# Redesigning a nanobody against a DUF2185 protein

The target is a DUF2185 domain-containing protein from Pseudomonadota.

Target sequence: MNPWPFSDPPNIAVIANKNFFTGDNWIAYVSHDEDDGGWQFHGPESNPSESDMVLVSLASIAEHDPNVCALADLPLGWRAWRDTKESIWQRAPA

Starting nanobody, numbered sequentially along the chain: QVQLVETGGGLVQPGGSLRLSCTASGFTVSENMMTWYRQAPGKQRELVAVIAAKNGTTNYTDSVRGRFTISRDNTKNMVYLQMNSLKPEDTAVYYCNVKGSKSWGQGTQVTVSS

Predicted complex (target, then binder):
């Protein structure tokens, strides 16, 4: 079985929030964007600050929070969210 | 209609520099998140740099951080990518876009070879 669950290569750049790595935040919102085929990972804030945005590898996101791998089959143009880091992901078209 | 035209690519030796330009039409560059991507042969297009709409905050992938600089000229509705200390691994077709658009330009070829 292939250990890497995404169809995207592990080293692709994705948009994330720097606070996942240094603070109390968790990955609460994920989008798989239809425009460029890319991924975005955001915290629980309703209006995330663009000044907190970083570009990291998809692999570093999966290493940081392996529960994100449950979203490897999230279709293009879809989003996923959860209310706490222990909650099951909910999914919908974006 | 969103349109992007990339220019400034070329052949350069390792350690050299290039400045790419992106002429945008159909939207206002300063009001949108602008992006640079690159695509090497046989690979997916990958995001390399972004400039934020609100305050112009920039961010880069690790492979280019410290070597590439994204900027914009709001009076000309243009975006730039200054590429310094170029490496063979930077060889690709480079594209700009506005986040949210599926309209792509033809890109500009950058080749870094000794």
């Amino acid at each position: 079985m292939n250990p890497w669950p995404f169809s995207d290569p592990p080293n692709i750049a994705v948009i994330a929030n720097k606070n996942f790595f240094t603070g109390d935040n968790w990955i609460a919102y994920v989008s798989h964007d239809e425009d460029d085929g890319g991924w975005q990972f955001h915290g629980p804030e309703s209006n995330p600050s663009e000044s907190d945005m970083v570009l990291v590898s998809l692999a570093s996101i999966a290493e940081h929070d392996p529960n994100v791998c449950a979203l490897a089959d999230l279709p293009l143009g879809w989003r996923a969210w959860r209310d706490t880091k222990e909650s099951i992901w909910q999914r919908a078209p974006a | 209609q969103v349109q992007l035209v990339e220019t400034g690519g070329g052949l350069v030796q390792p350690g050299g520099s290039l400045r790419l330009s992106c002429t945008a039409s159909g939207f206002t560059v300063s009001e949108n998140m602008m992006t640079w991507y690159r695509q090497a042969p046989g690979k997916q297009r990958e995001l390399v740099a972004v400039i934020a709409a609100k305050n112009g905050t920039t961010n880069y992938t690790d492979s280019v951080r410290g070597r590439f600089t994204i900027s914009r000229d709001n009076t000309k509705n243009m975006v730039y990518l200054q590429m310094n200390s170029l490496k063979p691994e930077d060889t690709a077709v480079y594209y700009c876009n506005v986040k949210g658009s599926k309209s792509w330009g033809q890109g500009t070829q950058v080749t870094v070879s000794s």

All structures and binding outcomes here come from computation, not from experiment.

## CDR2 and the target's Glu50 and Ser51

Trial 1 makes two changes in the binder's CDR2, Ala53→Leu and Thr57→Leu, and predicted affinity falls sharply. In the starting design, the backbone of Ala53 hydrogen-bonds to target Glu50, while Thr57 rests against target Ser51. The variant cannot be placed reliably on the target, so there are no new contacts to show which leucine is responsible. The starting design remains the incumbent.

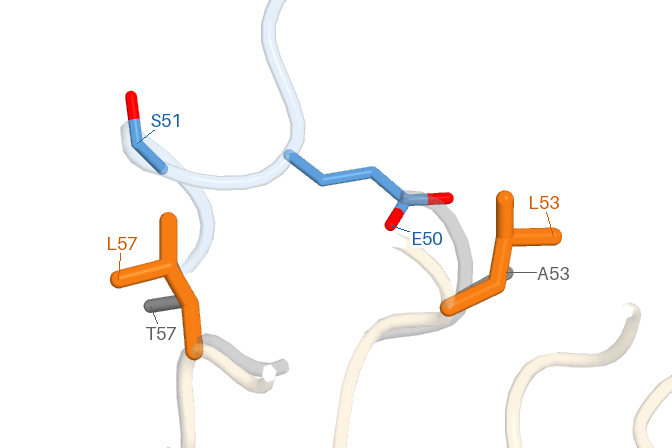
Ala53→Leu and Thr57→Leu laid onto the earlier design's pose near target Glu50 and Ser51, with old side chains gray, new ones orange and target residues blue. The close-ups each come from a single predicted structure, whose polar contacts are dashed; the discussion ignores those that don't recur across predictions.

Trial 2 combines Ala53→Trp with Asn59→Thr and is predicted to improve binding. Trp53 lies against target Glu50 and hydrogen-bonds to it, and the backbones of binder Lys54 and Asn55 now bond to that glutamate too. Asn59 bonded to the backbone of target Met53 and Leu55; Thr59 keeps the Leu55 bond and packs along Met53, Val54 and Leu55, although binder Thr61 loses touch with Leu55.

Threonine's hydroxyl and methyl plausibly suit a strand offering both backbone partners and greasy side chains, but either change could account for the gain. Both are carried forward in the new incumbent.

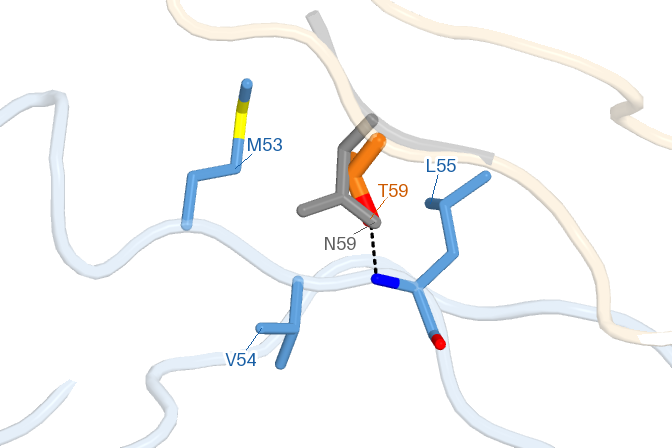
Asn59→Thr beside target Met53, Val54 and Leu55.

Trial 3, Asn55→Gly in CDR2 with Ser101→Arg in CDR3, gives a large predicted loss. Binder Asn55 sits against target Glu50, bonds to it through its backbone and also hydrogen-bonds to target Ser51, whereas Ser101 only grazes target Asp35. No dependable complex emerges for the variant. Glycine may loosen the loop while removing its side-chain contacts, or arginine may be too large for its site.

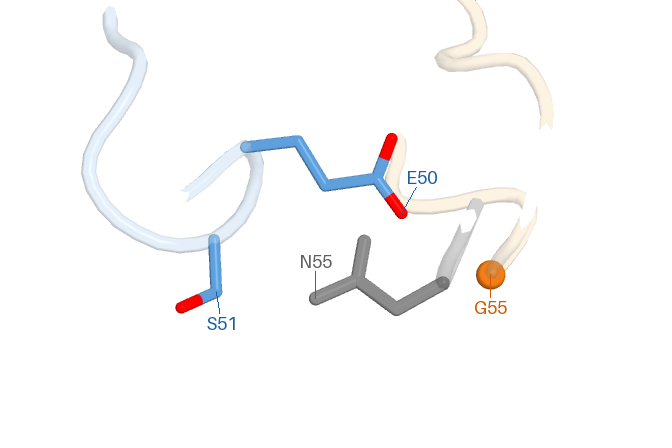
Asn55→Gly beside target Glu50 and Ser51.

## CDR3 and the target's acidic loop

Trial 4 changes only Lys99→Phe, which is predicted to weaken binding greatly. In the incumbent, this CDR3 lysine forms salt bridges with target Asp33, Asp35 and Asp36 and touches Ile15. With phenylalanine, the binder finds no convincing position. The likely reason is that a cluster of carboxylates loses its positive partner and is offered a bulky, uncharged ring instead.

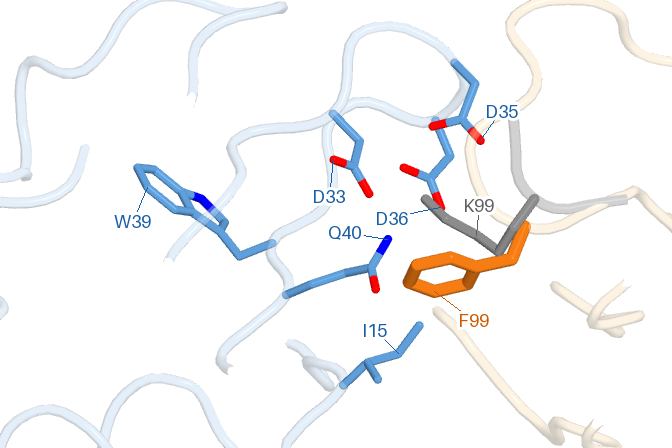
Lys99→Phe laid onto the earlier design's pose, with target residues including Ile15, Asp33, Asp35 and Asp36.

Trial 5 pairs Thr57→Asn in CDR2 with Lys102→Arg in CDR3 and comes out behind in the prediction. Arg102 does what the lysine did, lying against target Glu34 and Asp35 and forming a salt bridge with Glu34. Asn57, however, only brushes target Glu50, Ser51 and Met53, where threonine packed against Ser51. That points toward position 57, without clearing the arginine.

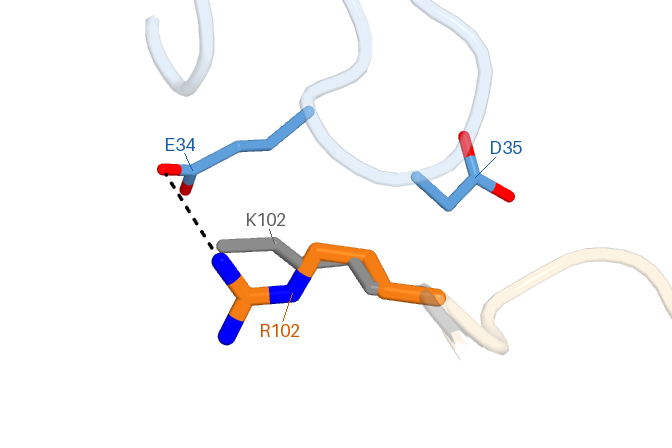
Lys102→Arg beside target Glu34 and Asp35.

In trial 6, Lys99→Arg and Gly100→Phe are together predicted to impair binding severely. The incumbent uses Lys99 for its salt bridges to the target's aspartates and the backbone of Gly100 for a hydrogen bond to target Asp35. The variant's placement is too uncertain to read contacts from. Since the charge is preserved, shape is a reasonable suspect, whether arginine's broad guanidinium group or a ring where there was no side chain.

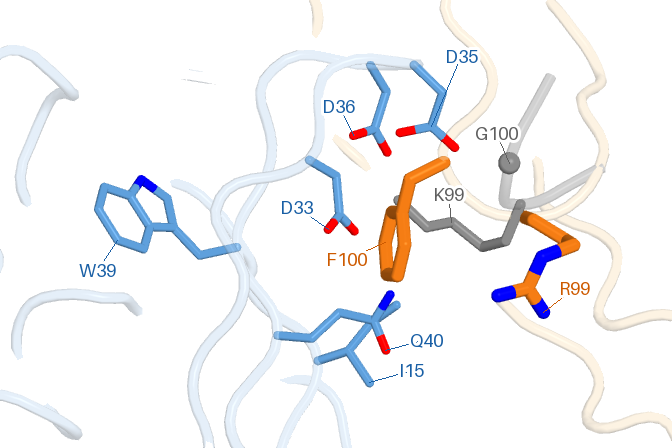
Lys99→Arg and Gly100→Phe laid onto the earlier design's pose, with target residues including Asp33, Asp35 and Asp36.

Trial 7 tries Trp53→Ala with Lys99→Arg, and predicted affinity falls steeply. This removes the indole that lay on target Glu50 and alters the partner of target Asp33, Asp35 and Asp36, again leaving no trustworthy complex. Alanine at 53 was compatible with a defined interface in the starting design, so suspicion leans toward Arg99, though its effect is not isolated.

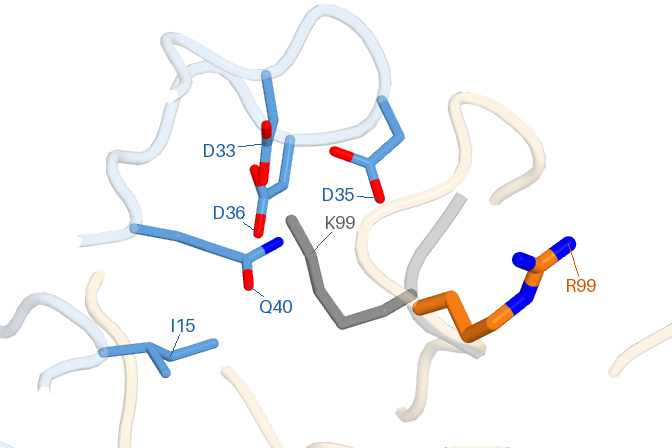
Lys99→Arg laid onto the earlier design's pose near target Ile15, Asp33, Asp35, Asp36 and Gln40.

## CDR2 and the target's Met53 to Leu55 strand

Trial 8 brings Trp53→Tyr and Thr57→Asn, for a large predicted loss. Tyr53 still lies against target Glu50, but bonds to it through the backbone in place of tryptophan's side-chain bond. Asn57 keeps contact with target Ser51. Elsewhere, binder Asn55 loses its packing against Glu50 and its bond to Ser51, and framework Gln44 parts from target Pro9. The cost may therefore be spread beyond the changed residues.

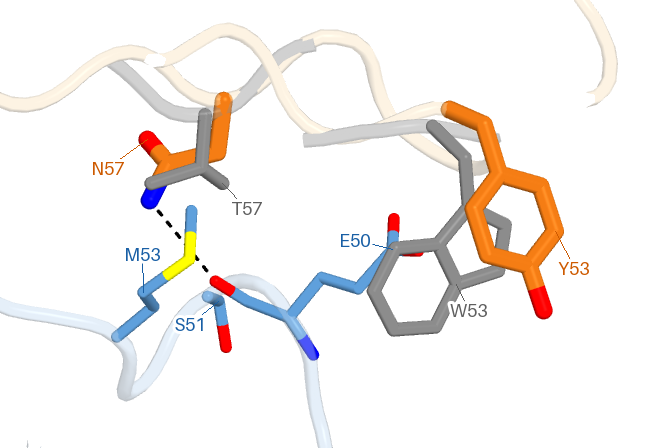
Trp53→Tyr and Thr57→Asn beside target Glu50, Ser51 and Met53.

With Thr57→Tyr and Thr59→Met, trial 9 comes out far behind in the prediction. Tyr57 reaches target Glu50 as well as Ser51. Met59 covers target Met53, Val54 and Leu55 as threonine did, but has no hydroxyl for the Leu55 backbone. Binder Val50, Asn55 and Lys99 also lose contacts with target Met53, Ser51 and Ile15, respectively. The larger side chains may be nudging the binder out of its seat.

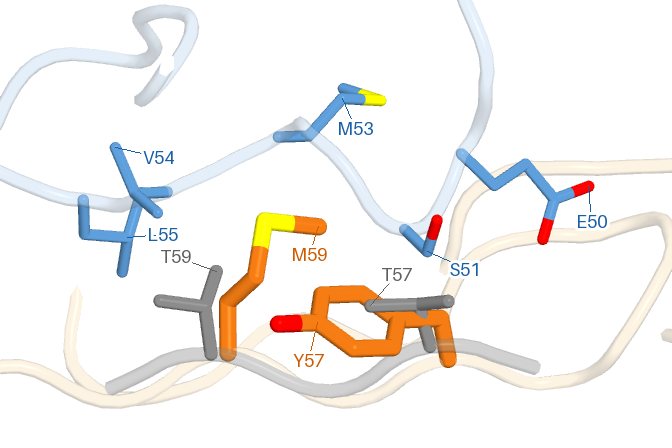
Thr57→Tyr and Thr59→Met beside target Glu50, Ser51, Met53, Val54 and Leu55.

Trial 10 makes the single change Thr59→Leu, and predicted affinity is essentially unchanged. Leucine keeps the packing along the target strand and gives up the bond to its Leu55 backbone. Binder Thr57 gains a hydrogen bond to target Glu50 as Trp53 loses its own, while binder Leu47 and Val50 slip off target Ile15 and Met53. The hydrogen bond from position 59 thus seems dispensable, and its loss alone is unlikely to explain trial 9. The incumbent keeps Thr59.

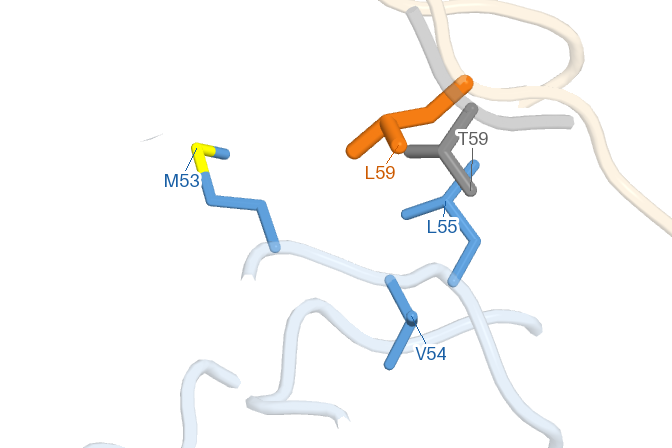
Thr59→Leu beside target Met53, Val54 and Leu55.

## The CDR2 loop around the target's Glu50

Trial 11, Ala52→Gly, is predicted to strengthen binding. Alanine pressed against target Glu50, whereas glycine hardly reaches Glu50 or Met53. Yet the backbones of binder Trp53, Gly56 and Thr57 all gain hydrogen bonds to Glu50, at the expense of the side-chain bonds from Trp53 to Glu50 and from Asn55 to target Ser51.

Removing the methyl probably gives the loop the room or flexibility to close around the carboxylate, a group that backbone amides are well suited to cradle. This variant becomes the incumbent.

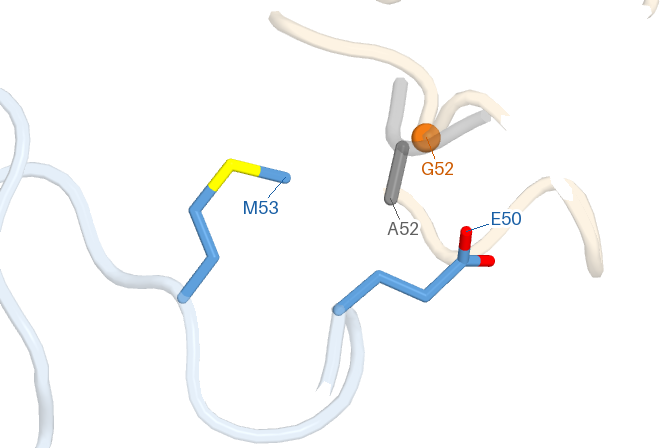
Ala52→Gly beside target Glu50 and Met53.

Trial 12 substitutes Thr57→Val, and the result is a predicted loss. Valine has nearly threonine's shape, and it retains both the backbone bond to target Glu50 and the packing against Glu50 and Ser51. What disappears is the side-chain hydrogen bond that Thr57 makes to Glu50 in this incumbent, along with a contact between binder Thr61 and target Leu55. This suggests that a well-placed polar group matters at 57.

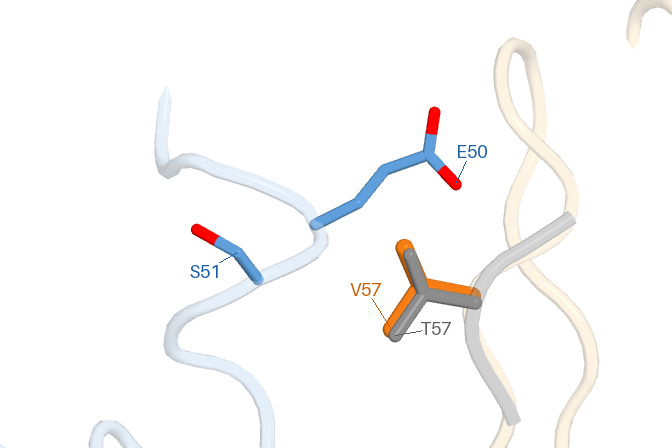
Thr57→Val beside target Glu50 and Ser51.

Trial 13 joins Thr57→Asn to the CDR3 change Lys102→Tyr and is predicted to impair binding heavily. Asn57 keeps the backbone bond and the packing but, although polar, does not reproduce threonine's side-chain bond to target Glu50. Tyr102 stays against target Glu34 and Asp35 without the salt bridge to Glu34. Each site preserves contact while losing a specific polar interaction, and both may contribute.

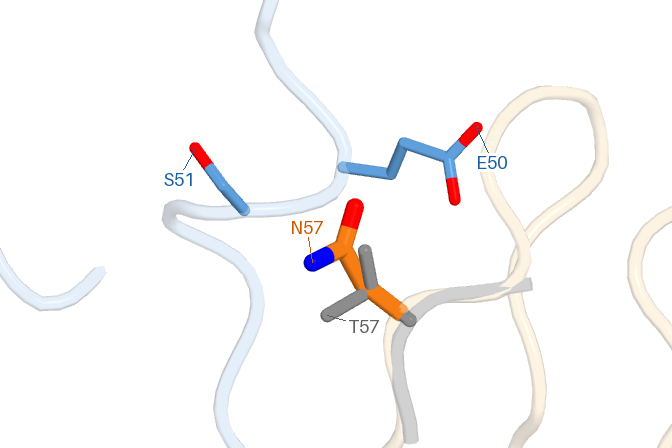
Thr57→Asn beside target Glu50 and Ser51.

In trial 14, Trp53→Leu stands alone, and predicted affinity falls a long way. Tryptophan lay against target Glu50 and bonded to it through the backbone; the leucine variant has no well-defined binding position. Leu53 also featured in trial 1, and here it is enough by itself to cause the loss. The contacts do not reveal why.

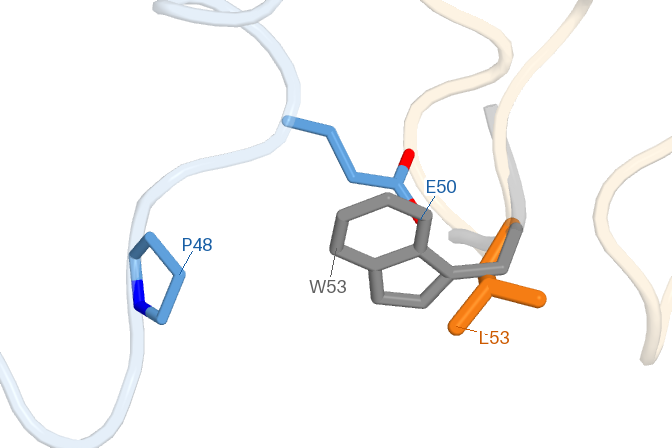
Trp53→Leu beside target Pro48 and Glu50.

Trial 15 introduces Trp53→Glu and Thr57→His, and it comes out ahead in the prediction. Glu53 gives up the packing against target Glu50 but keeps the backbone bond, so a large ring is not required there. His57 also keeps its backbone bond to Glu50 and its contact with Glu50 and Ser51. It lacks threonine's side-chain bond to Glu50, but now touches target Met53 and hydrogen-bonds to that residue's backbone.

Histidine's reach to the strand is an attractive explanation, although neither change is tested alone. Both pass into the new incumbent.

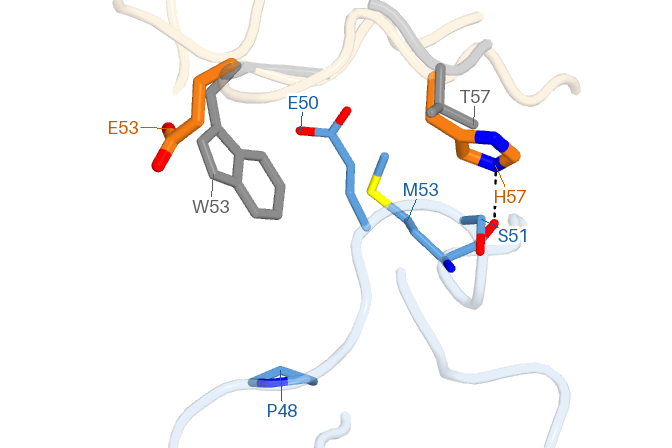
Trp53→Glu and Thr57→His beside target Pro48, Glu50, Ser51 and Met53.

## CDR1 and CDR3

Trial 16 couples Met33→Phe in CDR1 with Lys99→Arg, giving a large predicted loss. In the incumbent, binder Met33 rests on target Met53, and Lys99 pairs with target Asp33, Asp35 and Asp36. The variant yields no credible arrangement with the target. Every design containing Arg99 ends this way, which suggests that the site needs lysine's shape as well as its charge, but a second change is always present, and Phe33 could be harmful too.

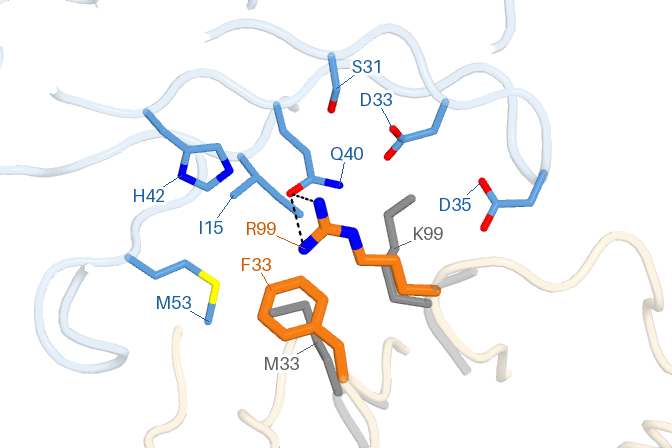
Met33→Phe and Lys99→Arg with target residues including Asp33, Asp35 and Met53.

## The whole interface

The best design overall is the incumbent from trial 15. It differs from the start by Ala52→Gly, Ala53→Glu, Thr57→His and Asn59→Thr, and it is predicted to bind far better, with a confidently modelled interface.

Final sequence: QVQLVETGGGLVQPGGSLRLSCTASGFTVSENMMTWYRQAPGKQRELVAVIGEKNGHTTYTDSVRGRFTISRDNTKNMVYLQMNSLKPEDTAVYYCNVKGSKSWGQGTQVTVSS

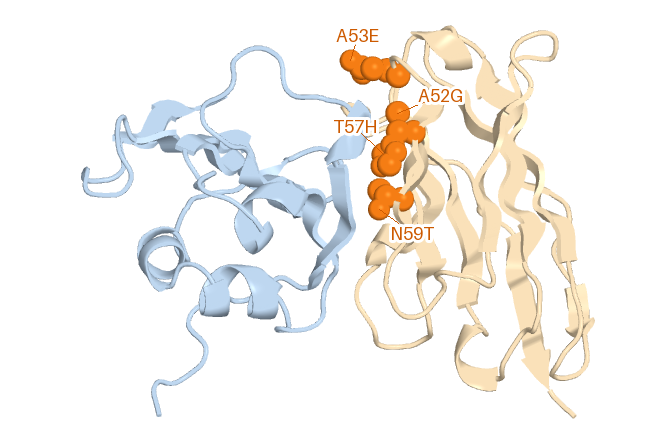
The final complex, with the target pale blue, the binder pale orange and side chains that differ from the start as orange spheres.

At the target's acidic loop, Asp33 to Asp36, the predictions favor a positively charged CDR3. Binder Lys99 pairs with the aspartates, the Gly100 backbone bonds to Asp35, and Lys102 pairs with Glu34, while framework Tyr37 and Trp104 meet Asp36. Phenylalanine at 99 is strongly disfavored. Arg99, Phe100, Arg101, Arg102 and Tyr102 deserve caution, though each appears only in paired changes.

On the target's hydrophobic patch of Ile15, Met53, Val54 and Leu55, the predictions favor modestly sized side chains with nonpolar surface: binder Met33, Leu47, Val50, Thr59 and Thr61. Leucine serves about as well as threonine at 59.

Around target Glu50, they favor a CDR2 loop that offers its backbone from positions 53 to 57, helped by glycine at 52. Binder position 53 accommodates tryptophan, or glutamate alongside His57, but leucine is one to avoid. Position 57 does best with a side chain that actually makes a hydrogen bond, as threonine does to target Glu50 or histidine to the backbone of target Met53. Valine there lowers predicted affinity, and asparagine, leucine and tyrosine appear only in pairs that fall behind.